This site asks a binder to cover a patch of hydrophobic side chains while accommodating the acidic and basic residues around it, which are costly to strip of water unless they find a partner. The target is the 23S rRNA (pseudouridine1915-N3)-methyltransferase from Clostridiaceae. All structures and binding effects described here are computed, not measured.

Target sequence: MNQNFEVRIIAVGKLKESYLREAEDKLSTLLRKKVKLTLWEVPDEKTKEGASEKEIEKVKTLEGKKMLKHFLPSGKIVAMDLRGKKLKSGEFKRMIKKFSEEETAVQFVIGGSLGLSEEILSMAHQKISFGEMTYPHQLFRIMLLEELVKIEDRV

The starting design is a 92-residue minibinder: HKLKKKKKDAKRFQRYLDKYVSKKFGGKDAAYAKALVRVIIRLMELGNSVESLLKIFVSFFDSFKKNGKPEIAKLLREAAKEFLKLYLKEKN

A model of the two together, with the target as the first chain:
């Protein structure tokens, strides 16, 4: 990967704790040595506990519409989704290196606590996860950044 | 000097993971906990404060405990103990 390849991360919600923001900042600084990195945070929508299925889908839809504003006109779209393909680090590395050879950008989309809208999922070229476990959505951003940094690690 | 010392500490912590913790907790659950602890190792190499790293450990621990994965939570607690030992050694 190189500085002509853009990694865009579009995530719902803020990292609320300073230690999470510090982690993101440090990982982002390291990754920017290798690629053009842009991060966009869109506001999450408030959801009451016990929200109906209809209310949940409305929240996901509103969050998705905010995310659409930050998409690049081209480049692969990768959705971070628990039901996506579970990639090992080696498989993830090969996928991203292939994208960097074929495209000018890759775009990662990370939903809020309720997940991604159907509209966003339908646009994804790949749906992936880093395991079978549910992580808090804020930790997904940090896990993704580490996996991207690992691509350039020496063996 | 600071960077080299932090790399030494991270390497010792990684050795602990490989020898004691990762081999003791096999399977998918151990792999996931190992991945989370690798984030901590990276941040330690990048100079994050001990306090911020411990808070991240606690956030991961709470997440796994709430999701009924006590073996992963135990793994993270043991990793945090080894991290603290390295930190306390440095202060002495």

The binder's helix 2 runs from the target's G131–Y135 loop, across M143 and E146, to A23 and L27. Its helix 3 meets the target's Y19, P136 and L139. Each variant is built on and compared with the reference, meaning the best design so far. Swaps always name binder residues.

With A35->R in helix 2, the design is predicted to bind better. The alanine only grazes the target's M143. The arginine lies against the target's F130 and M143, forms a salt bridge with E147 and hydrogen-bonds to the backbone of L87. Arginine probably suits this spot because its hydrocarbon stem can cover nonpolar surface while its charged tip reaches polar partners. This variant becomes the reference.

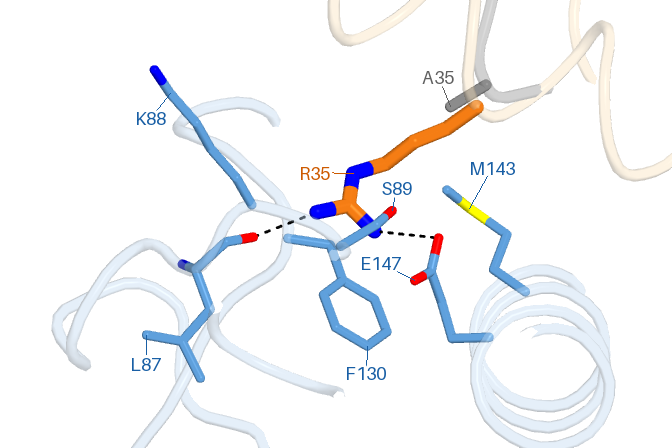
A35->R beside the target's L87, F130, M143 and E147, with the old side chain in gray, the new one in orange and target residues in blue. The close-ups each come from a single predicted structure, whose polar contacts are dashed; the text goes by what most predictions agree on, which may be fewer bonds.

Pairing L43->A in helix 2 with F64->I in helix 3 is expected to hurt badly. In the reference, the binder's L43 rests on the target's A23 and L27, and its F64 on the target's M133. The variant cannot be placed reliably on the target. Lost hydrophobic contact is a plausible cause, though the two swaps cannot be judged separately. Both are dropped.

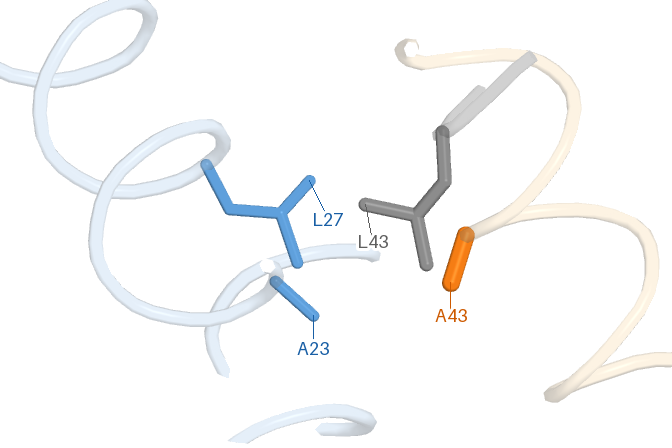
L43->A with the target's A23 and L27.

For L43->Y together with the loop swap S49->R, the predicted effect is strongly negative. Again no dependable binding arrangement emerges. The binder's S49 has no lasting contact to lose, so suspicion falls on the tyrosine, whose ring and hydroxyl may fit poorly against the target's A23 and L27. An effect of the new arginine cannot be excluded, and the reference is unchanged.

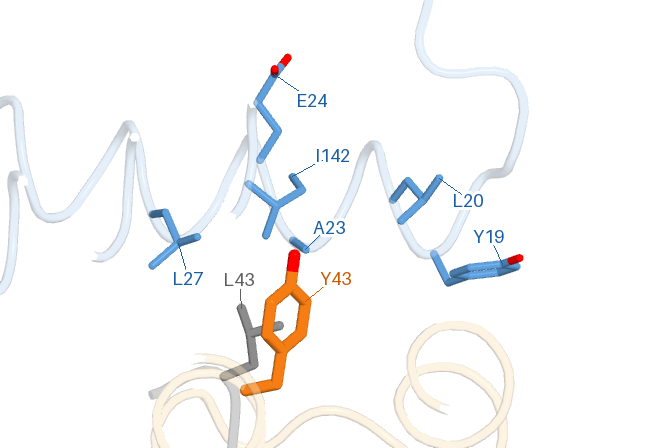
L43->Y near the target's A23, L27 and I142, with the variant laid onto the earlier design's pose.

A variant combining R12->K, S59->D and S63->A is predicted to bind better. Binder position 12, in helix 1, makes no consistent target contact with either side chain. In helix 3, the aspartate keeps the serine's hydrogen bond to the target's Y19 and its contact with L139, and now also presses against Y19. The alanine sits on the target's P136, as the serine does. A carboxylate is a good acceptor for a tyrosine hydroxyl, and a methyl group suits a proline ring, but no single swap can take the credit. All three enter the reference.

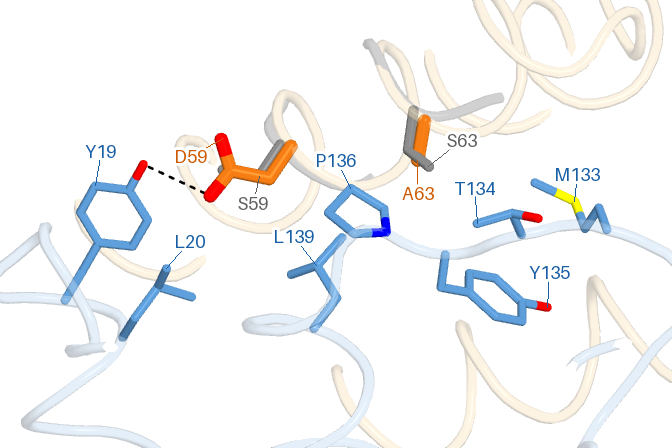
S59->D and S63->A with the target's Y19, P136 and L139.

I56->V, in helix 3, is expected to hurt a great deal. Valine still touches the target's Y19, as isoleucine does, but elsewhere the binder's K28, L43 and N48 lose their packing against the target's E132, L27 and K26, respectively. The isoleucine may help seat the binder as a whole, although the local contacts do not explain so large a penalty for one carbon. The reference keeps I56.

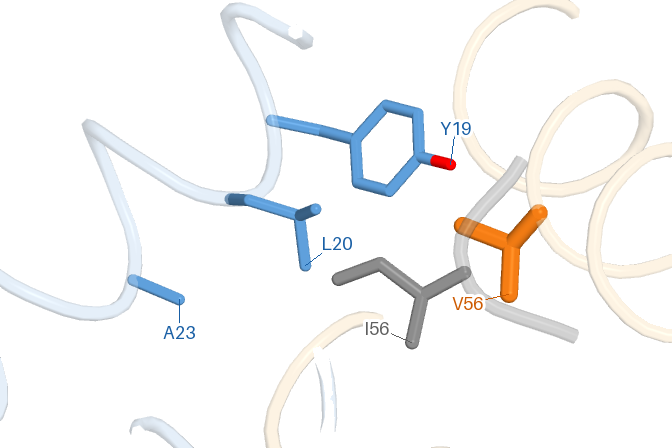
I56->V with the target's Y19, L20 and A23.

When helix 2 carries R42->Y, the design is predicted to bind much worse. The arginine forms salt bridges with the target's E146 and D153 and lies along L27 and V149. Tyrosine cannot pair charges in this way, and it settles against the target's A23 and L27 as the binder shifts position. The binder's L43 loses both of those residues, and new salt bridges from its R38 and K55 apparently do not compensate. The arginine seems to hold the helix in register, and it stays.

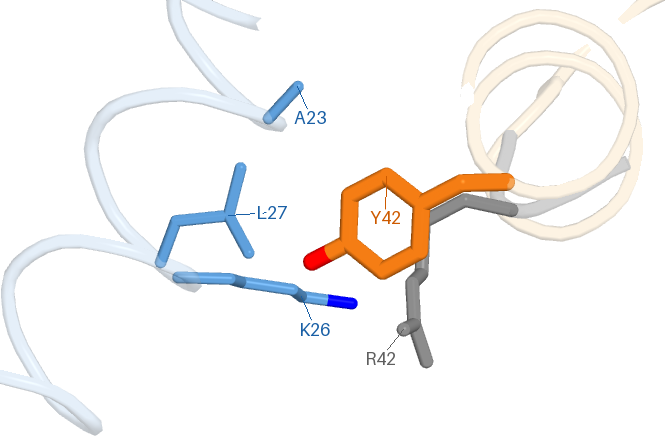
R42->Y with the target's A23, K26 and L27, with the old binder laid onto the new pose.

The predicted effect of V39->E is also strongly negative. The valine, in the middle of helix 2, fits against the target's M143 and E146, whereas the glutamate variant yields no trustworthy model of the complex. The swap would put a carboxylate beside a methionine and another acid, so the likely costs are desolvation and charge repulsion. It is not kept.

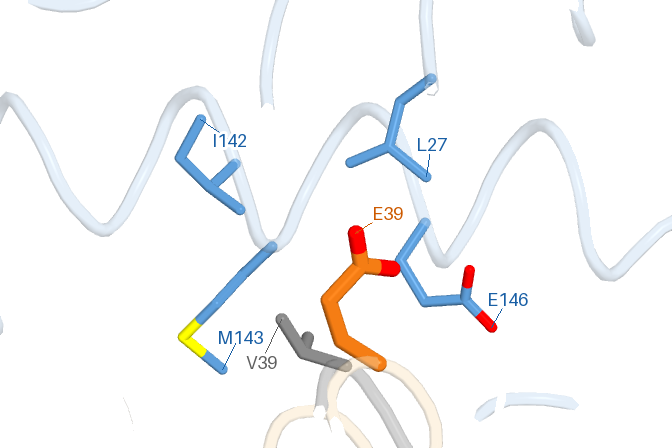
V39->E near the target's M143 and E146, with the variant laid onto the earlier design's pose.

Together, R35->I and F64->I are expected to hurt severely. Isoleucine at binder position 35 still touches the target's F130, M143 and E147, but gives up the salt bridge to E147 and the hydrogen bonds to the backbones of L87 and F130. At position 64, either side chain reaches the target's M133. The binder's V39 and F60 also come away from the target's M143, and its L43 from L27. The missing polar bonds may contribute, but this pair alone cannot apportion the loss. Neither swap is retained.

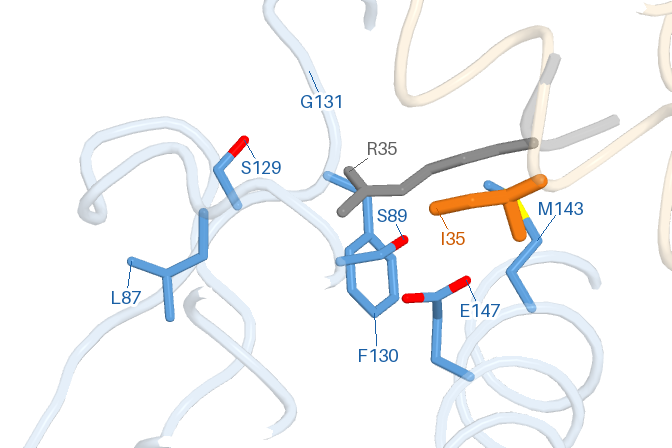
R35->I with the target's L87, F130, M143 and E147.

With R38->Y, R42->A and D59->N combined, the binder is predicted to bind far worse. No convincing placement is found, so only the old contacts offer clues. Removing the binder's R38 takes a positive charge away from the target's K150, but removing R42 sacrifices the salt bridges to E146 and D153. Asparagine could in principle keep the hydrogen bond to the target's Y19. Given the R42->Y result, losing R42 is the likeliest culprit, and the reference stands.

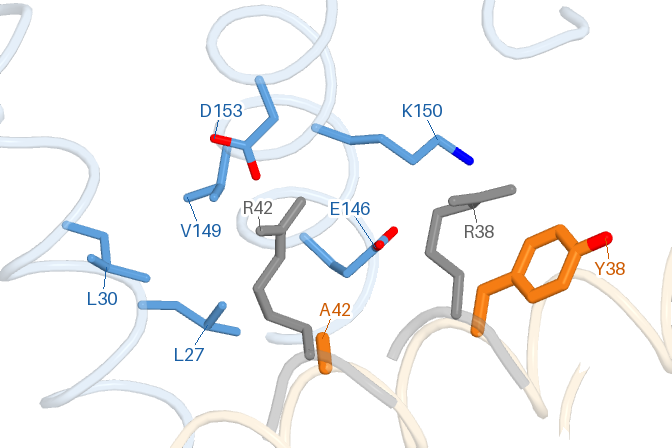
R42->A and R38->Y with the target's E146, V149, K150 and D153.

N48->L, in the loop between helices 2 and 3, is expected to help. The asparagine touches the target's E22 and K26 and hydrogen-bonds to K26. Leucine gives up that bond but spans the target's E22, A23 and K26. Nearby, the binder's L46 loses its backbone hydrogen bond to K26 and gains contact with the target's L27. The binder's S52 now hydrogen-bonds to the target's E22, and its R38 pairs with E146. The stems of glutamate and lysine are hydrocarbon, and covering them along with A23 seems worth more than the exposed hydrogen bonds. The reference now carries L48.

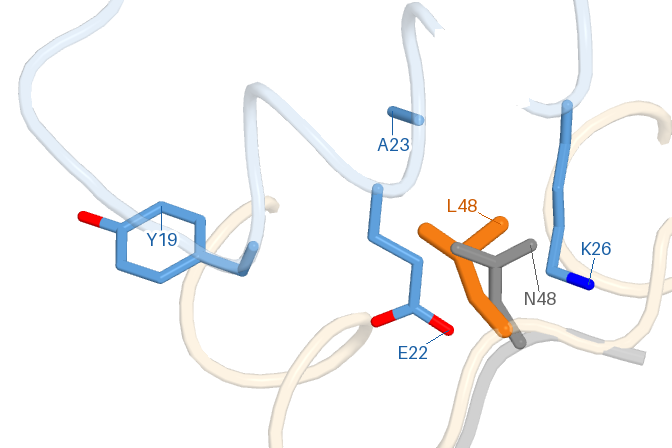
N48->L with the target's E22, A23 and K26.

On its own, L43->V has a negative predicted effect. The shorter, branched valine no longer reaches the target's A23 and L27 and only brushes I142. The binder's L46 picks up A23, its Y32 shifts along the target loop, and its R38 loses the salt bridge to the target's E146. Being hydrophobic is apparently not enough here without leucine's reach and shape. The leucine is retained.

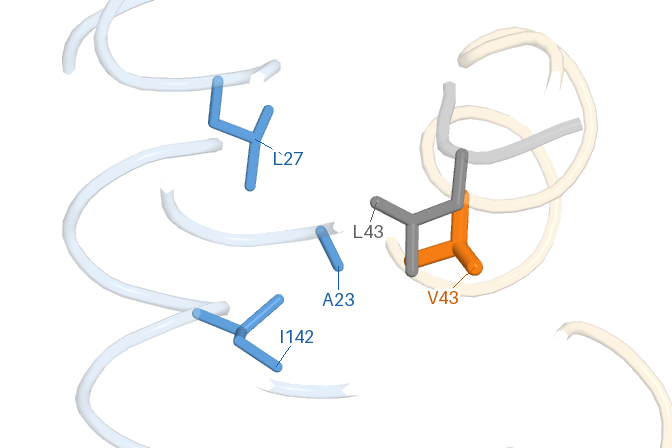
L43->V with the target's A23, L27 and I142.

The I56->A variant is predicted to bind worse. Alanine still contacts the target's Y19, but the binder's L43 again loses the target's L27, and its R42 loses V149. The target's E17 gains a salt bridge with the binder's K55 while also coming close to the like-charged D59. Both smaller residues tried at position 56 thus disturb packing elsewhere, consistent with a supporting role for isoleucine, which stays. The contacts do not explain why alanine costs less than valine, and the two were compared with different references.

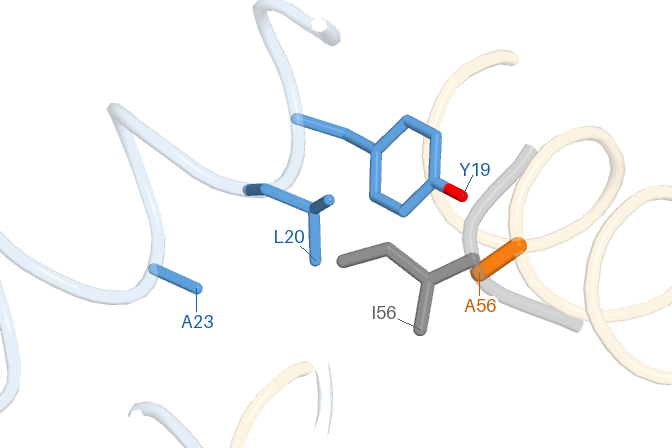
I56->A with the target's Y19, L20 and A23.

L43->K is expected to hurt greatly. The variant has no reliable bound arrangement, probably because it brings a charged amine to where leucine meets the target's nonpolar A23 and L27. Taken with the other variants at this position, it suggests a spot that is selective for both shape and hydrophobicity. The swap is discarded.

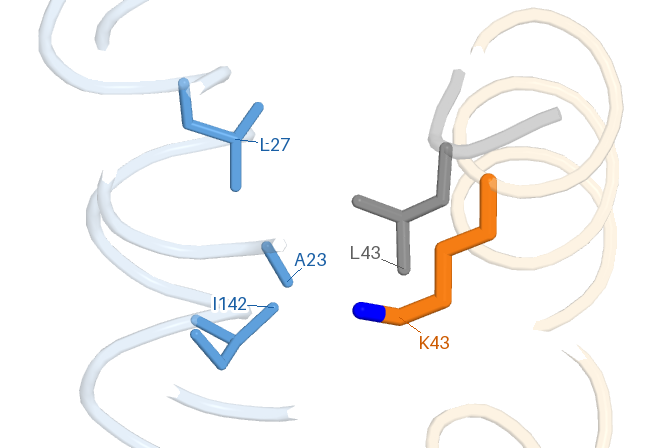
L43->K near the target's A23, L27 and I142, with the variant laid onto the earlier design's pose.

Changing helix 3 with S52->I, I56->Y and F60->Y gives a large negative predicted effect. In the reference, the binder's S52 hydrogen-bonds to the target's E22, its S52 and I56 both touch Y19, and its F60 lies on L139 and M143. The variant's position on the target cannot be settled. A lost hydrogen bond, crowding around Y19 or a hydroxyl buried in hydrophobic surface could each be responsible. None of these swaps carries forward.

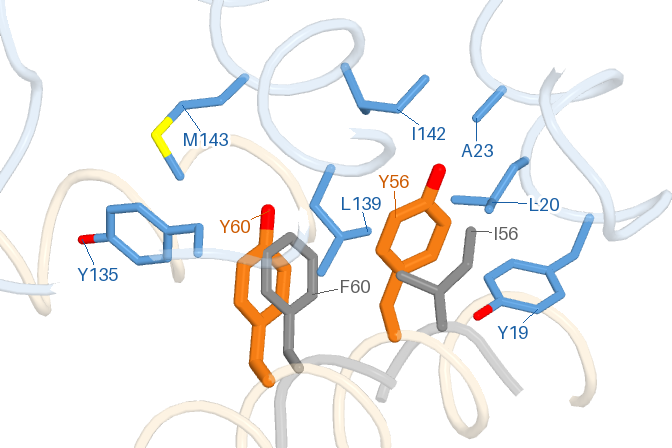
I56->Y and F60->Y with the target's Y19, L139 and M143.

Made alone, R35->I is predicted to bind worse. Isoleucine makes only glancing contact with the target's M143 and E147, and the salt bridge, backbone hydrogen bonds and packing on F130 all disappear. This supports the idea that the position needs length and a polar tip, so R35 remains. The penalty is milder than when F64->I accompanies it, hinting that the binder's F64 matters too, although the reference has changed in between.

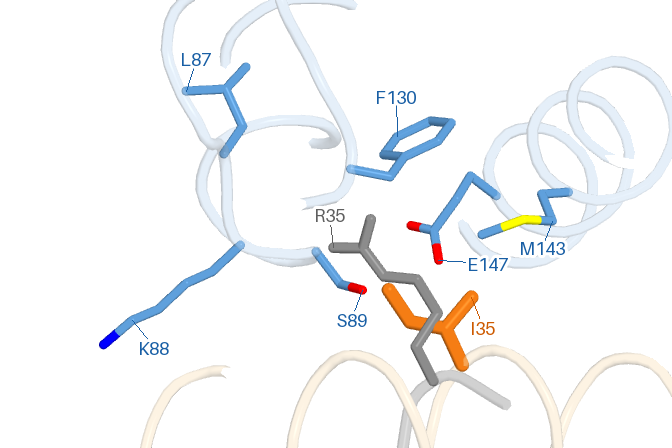
R35->I with the target's L87, F130, M143 and E147.

For A31->E with R38->S, both in helix 2, the predicted effect is positive. The alanine has no persistent target contact, while the glutamate lies against the target's K88 and hydrogen-bonds to the backbone of S89. The binder's R38 bonds to the target's S89 and forms salt bridges with E146 and E147, but sits close to the positive K150. Serine removes that pairing of like charges and hydrogen-bonds to E146. The binder's Y32 gains contact with the target's M133 and Y135, including a hydrogen bond to the M133 backbone, while its R35 loses the bond to the F130 backbone. The gain could come from the new loop contacts, from relieved repulsion or from both. The two swaps are kept.

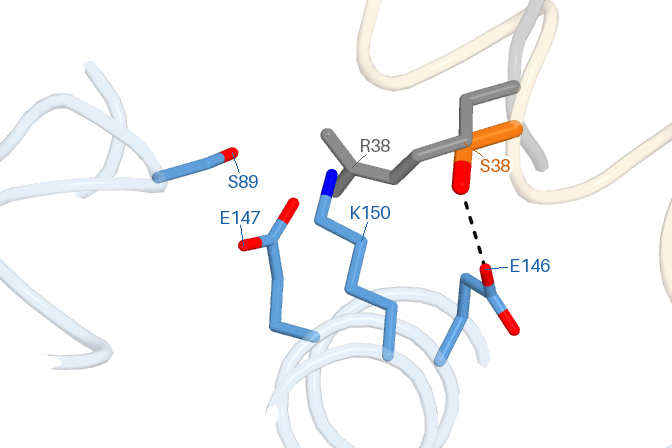
R38->S with the target's S89, E146, E147 and K150.

This variant is the best design overall, and it is predicted to bind far better than the start, with a confidently modelled interface. It carries R12->K, A31->E, A35->R, R38->S, N48->L, S59->D and S63->A.

Final sequence: HKLKKKKKDAKKFQRYLDKYVSKKFGGKDAEYAKRLVSVIIRLMELGLSVESLLKIFVDFFDAFKKNGKPEIAKLLREAAKEFLKLYLKEKN

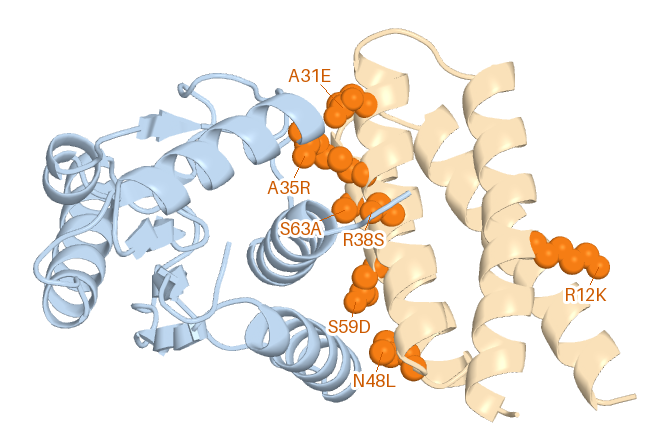
The whole final complex, with the target in pale blue, the binder in pale orange and the side chains that differ from the start as orange spheres.

The predictions favor a closely fitted hydrophobic center with long, charged side chains beside it. On the binder, that center means valine at 39 against the target's M143, leucine at 43 against A23 and L27, leucine at 48 across E22, A23 and K26, and isoleucine at 56 against Y19. Arginine is favored at binder position 35, reaching the target's E147 and the L87 backbone, and at 42, pairing with E146 and D153.

Support is less direct for the binder's F60 and F64 on the target's methionines, and for E31, S38, D59 and A63, since these positions were only changed in combination. The predictions argue against putting a charge at binder position 39 or 43, shortening 43 or 56, and trading either key arginine for an uncharged side chain.